Substitutions in an antibody Fv against a THAP-type domain

The starting design is an antibody Fv modelled against a THAP-type domain-containing protein from Aculeata, where it sits on a surface made mostly of loops. Nothing here is measured in the lab: structures and outcomes are both computed.

Target sequence: MTRYCYVCHVEQSVQNSHFIFHRIPSNPDRRKKWLEVLKKEKFNGVVCSQHFKPEDYRKLCDKQLLKPEAIPSLNIQ

Starting Fv: VH: EVQLVQSGAEVKKPGSSVKVSCKASGYASRKIFMHWVRQAPGQGLEWIGEILTDNGVYKYNQKFKDRATLTVDKSTSTAYMELSSLRSEDTAVYYCARDELGSKGHGLDVWGQGTLVTVSS VL: DIQMTQSPSSVSASVGDRVTITCKASQDLTSLLAWYQQKPGKSPKLLIYKTNNLQSGVPSRFSDSGSGTDFTLTISSLQPEDFATYFCQQNSYLRWTFGGGTKVEIK

HC and LC mark the binder's heavy and light chains, and numbering is sequential along each chain. The heavy chain gathers around target H9, with hydrogen bonds from HC E50 and HC D99 and packing from HC F33 and HC H106. HC L52 and HC L101 rest against target Y4, and HC V57 and HC K59 against target Y6. LC L94 lies among target Y6, V7, L38 and I76, while LC Y93 and LC Q27 hold the target's C-terminal end. This design is the first reference, meaning the best so far, on which each new design is built.

Relative to the reference, HC F33Y weakens the predicted association. The CDR-H1 phenylalanine lies against target H9, and tyrosine adds only a hydroxyl. That group may lack room or a partner, but the variant cannot be placed reliably enough to tell.

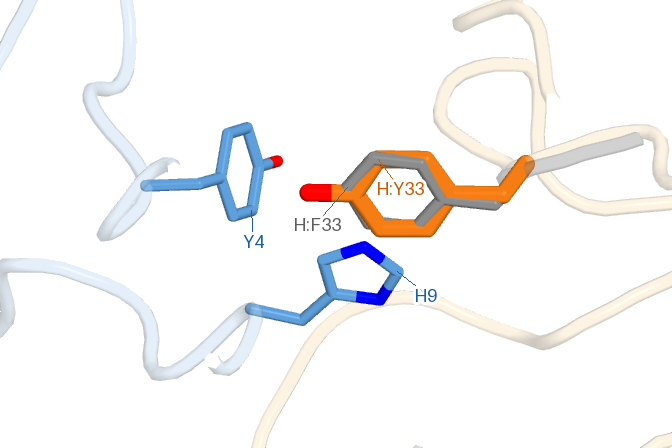
HC F33Y overlaid on the reference pose, with the old side chain gray, the new one orange and target Y4 and H9 blue. In every panel, a dashed line is a polar contact in that particular model; the text goes by what most predictions agree on, which may be fewer bonds.

The HC F33Y/K59F design is predicted to bind less strongly than the reference. In CDR-H2, HC K59 hydrogen-bonds to the backbone of target Y6 and V7, which a phenylalanine side chain cannot do. The new geometry is uncertain, and since HC F33Y is unfavorable alone, the lysine's share is unclear.

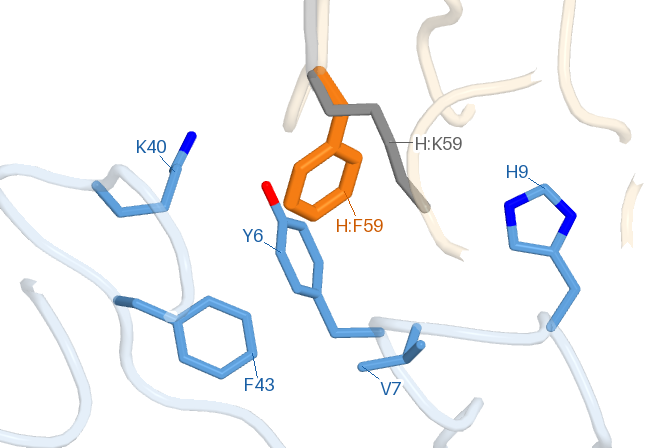
HC K59F overlaid on the reference pose near target Y6, V7 and K40.

For HC L52I with LC D28R, the computed binding verdict is unfavorable. Isoleucine moves the branch point of a CDR-H2 side chain that meets target Y4, while arginine reverses a CDR-L1 charge at the fringe of target N75. Either could be responsible, and there is no dependable model of the new contacts.

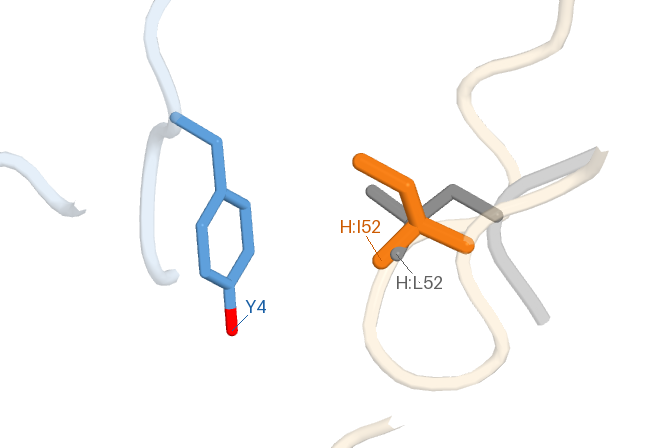
HC L52I beside target Y4.

In this binder, LC Y93N is expected to hinder binding. The CDR-L3 tyrosine hydrogen-bonds to target N75 and lies against both N75 and Q77. Asparagine is polar but probably too short to cover the same surface, though its position is unresolved.

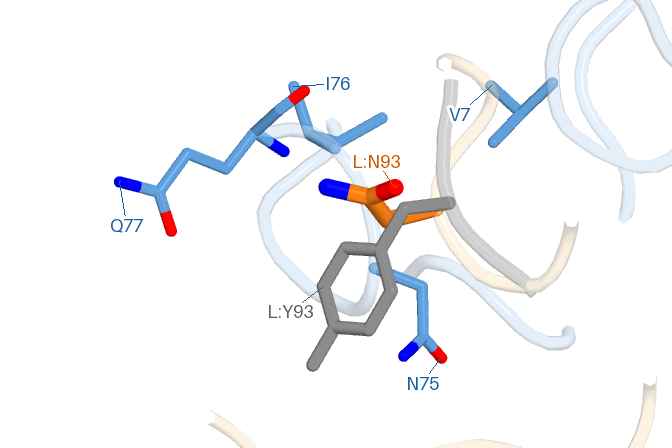
LC Y93N overlaid on the reference pose near target N75, I76 and Q77.

Predicted affinity after HC L101R with LC Y93F is reduced. The first puts a charge where a CDR-H3 leucine meets target Y4, and the second removes the hydroxyl from the tyrosine bonded to target N75. Both are plausible costs, which this poorly defined complex cannot separate.

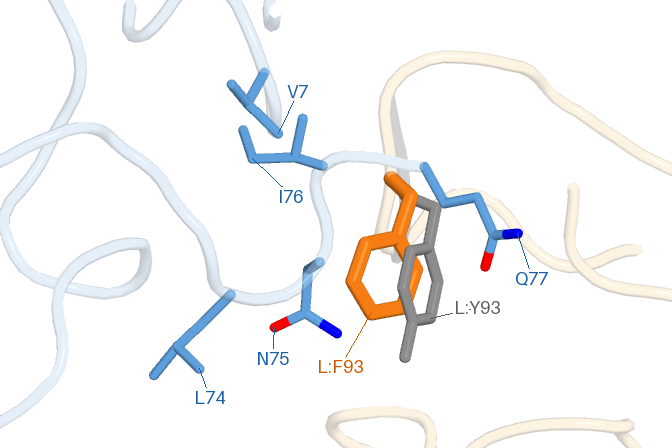
LC Y93F overlaid on the reference pose near target V7, N75 and Q77.

Compared with the reference, HC F33Q/H35D weakens the modelled association. Both CDR-H1 positions border target H9, the phenylalanine closely and the histidine only marginally. Trading their rings for an amide and an acid may leave that site too open and polar, although no trustworthy arrangement emerges.

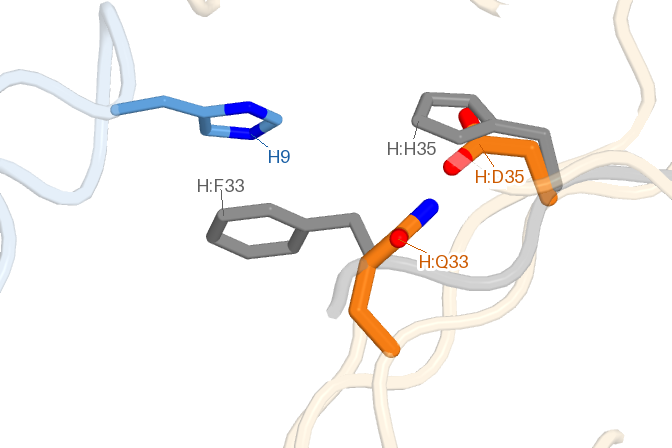
HC F33Q/H35D overlaid on the reference pose at target H9.

The design carrying HC Y58E with LC Q27L is predicted to bind more strongly than the reference. In CDR-H2, HC E58 keeps the backbone hydrogen bond to target K40 and adds a salt bridge with it. In CDR-L1, LC L27 gives up the glutamine's hydrogen bond to target Q77 and only grazes that residue. The charge pair is the likelier explanation, but neither substitution is tested alone. Both carry forward in the new reference.

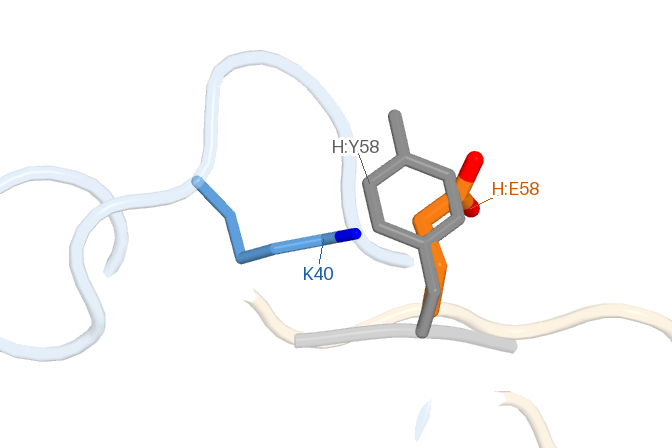
HC Y58E beside target K40.

For HC F33L, the predicted verdict is unfavorable. In the current reference the phenylalanine spans target Y4 and H9, whereas leucine reaches only H9. LC R95 gains a contact with target K39, apparently too little to make up for the broad, flat ring.

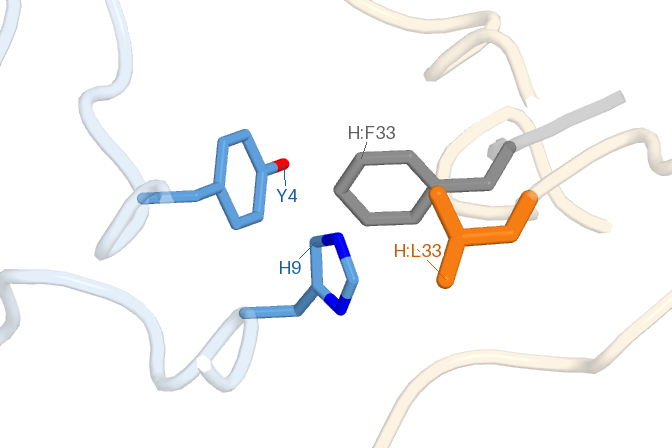
HC F33L with target Y4 and H9.

LC L27I hinders binding in the prediction. The leucine only brushes target Q77, and the isoleucine design has no reliable placement, so the contacts do not explain this result.

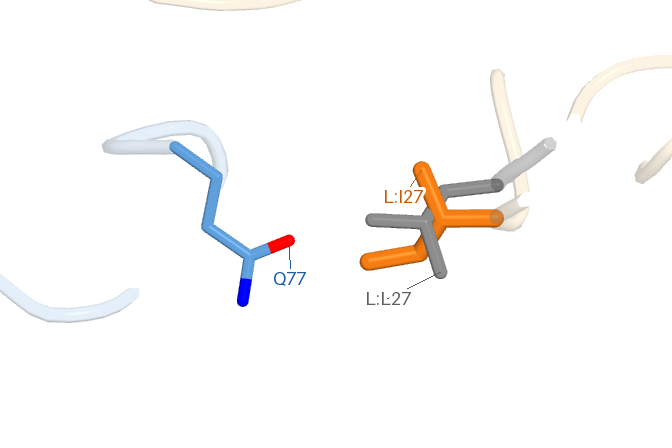
LC L27I beside target Q77.

Computed affinity after HC E50I is sharply reduced. The CDR-H2 glutamate hydrogen-bonds to target H9, and isoleucine has no polar group to offer the imidazole. The resulting pose is uncertain, but I read this bond as an anchor.

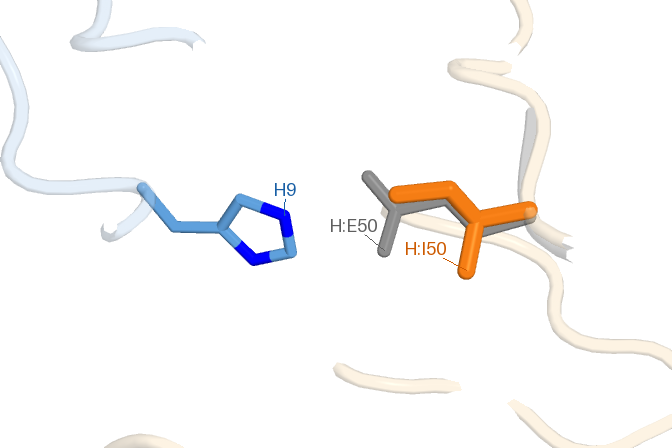
HC E50I overlaid on the reference pose at target H9.

Against the reference, LC W96L greatly weakens the predicted association. This CDR-L3 tryptophan makes only glancing contact with target H9, hardly enough to explain the loss, and the leucine's contacts cannot be assigned. The indole may support the site where the two chains meet.

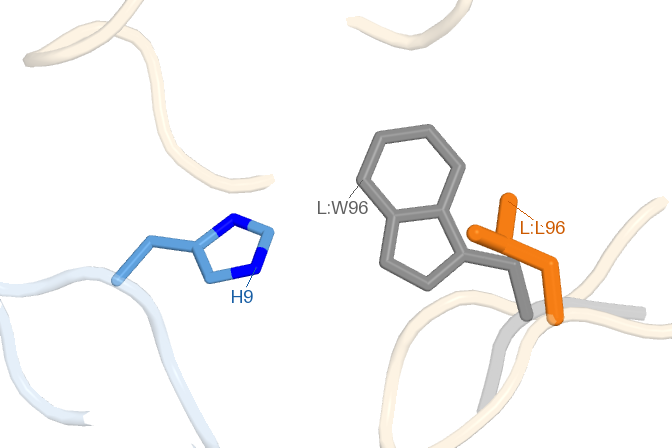
LC W96L beside target H9.

The design combining HC F33H with LC R95G is expected to bind far less strongly than the reference. Histidine offers a smaller, more polar ring to target Y4 and H9. Glycine removes a side chain that skims target K39 and Q77, and may loosen CDR-L3. With two substitutions and an ill-defined complex, the loss cannot be apportioned.

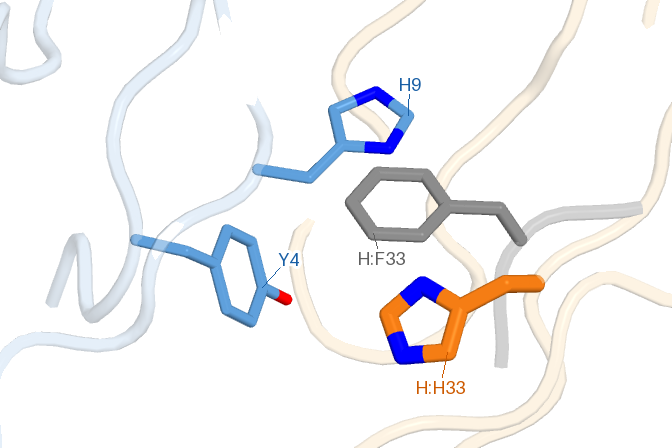
HC F33H overlaid on the reference pose with target Y4 and H9.

For LC R95L, the computed verdict is strongly favorable. Where arginine scarcely meets target K39 and Q77, leucine settles against K39. LC L94 now reaches that lysine too, and LC Y93 gains contact with target I76. Leucine probably suits the lysine's aliphatic stem while removing a like charge from its vicinity. This design becomes the reference.

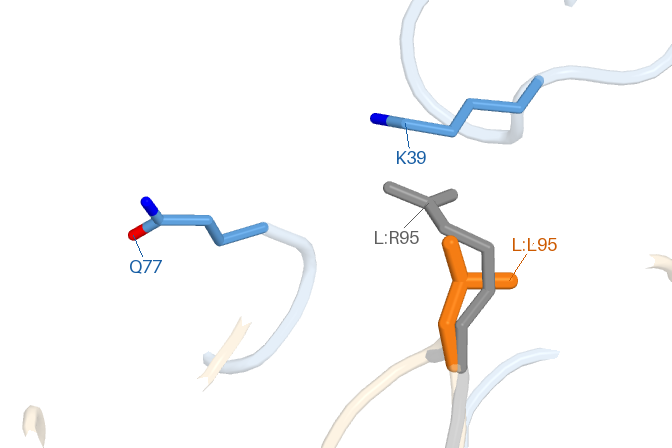
LC R95L with target K39 and Q77.

HC D99S is predicted to help binding. In the reference this CDR-H3 aspartate is by now only marginally in touch with target H9, and serine is much the same. The differences lie elsewhere: HC L52 and HC D54 gain packing with target T2, and HC N55 with target M1. Meanwhile HC H106 loses its hold on target C8 and H9, and LC Y93 its hydrogen bond to target N75. A smaller, neutral residue may let the Fv reseat, though the local contact does not explain the gain. The serine is kept in the new reference.

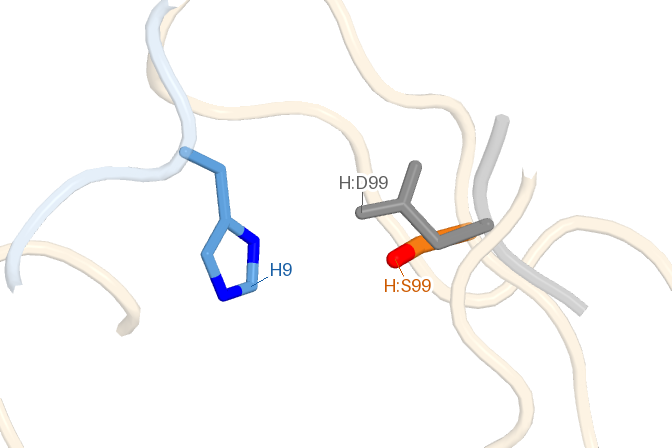
HC D99S beside target H9.

Modelled affinity after HC E50L is greatly reduced. Leucine, like isoleucine, cannot replace the glutamate's hydrogen bond to target H9, and again the complex is poorly defined. The same result from both shapes points to the missing carboxylate.

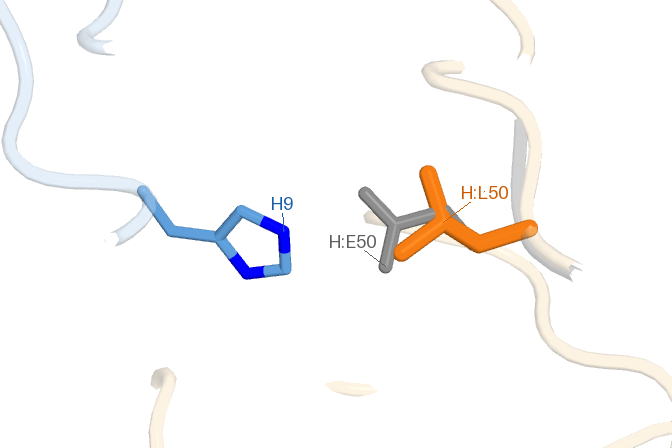
HC E50L overlaid on the reference pose at target H9.

The best design overall carries HC Y58E/D99S and LC Q27L/R95L. Its interface is confidently modelled, and it is predicted to bind far better than the start.

Final Fv: VH: EVQLVQSGAEVKKPGSSVKVSCKASGYASRKIFMHWVRQAPGQGLEWIGEILTDNGVEKYNQKFKDRATLTVDKSTSTAYMELSSLRSEDTAVYYCARSELGSKGHGLDVWGQGTLVTVSS VL: DIQMTQSPSSVSASVGDRVTITCKASLDLTSLLAWYQQKPGKSPKLLIYKTNNLQSGVPSRFSDSGSGTDFTLTISSLQPEDFATYFCQQNSYLLWTFGGGTKVEIK

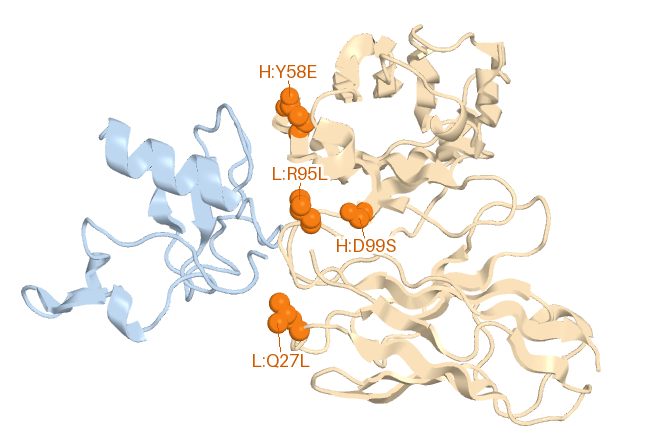
The whole final complex, with the target pale blue, the binder pale orange and side chains that differ from the start as orange spheres.

Around target H9, the predictions favor a hydrogen-bonding glutamate at HC 50, a phenylalanine at HC 33 that also covers target Y4, and a tryptophan at LC 96, with a small, neutral serine at HC 99. The target's neighboring lysines appear to want different partners: leucine at LC 95 against K39, and an acid at HC 58 for K40, although that acid is only seen together with LC L27. LC L94 occupies the hydrophobic patch of target Y6, V7, L38 and I76, but is never varied.

The predictions argue most strongly against aliphatic residues at HC 50 and leucine at LC 96. They also disfavor tyrosine or leucine at HC 33, isoleucine at LC 27, shortening LC Y93 to asparagine, and keeping an arginine at LC 95 beside target K39.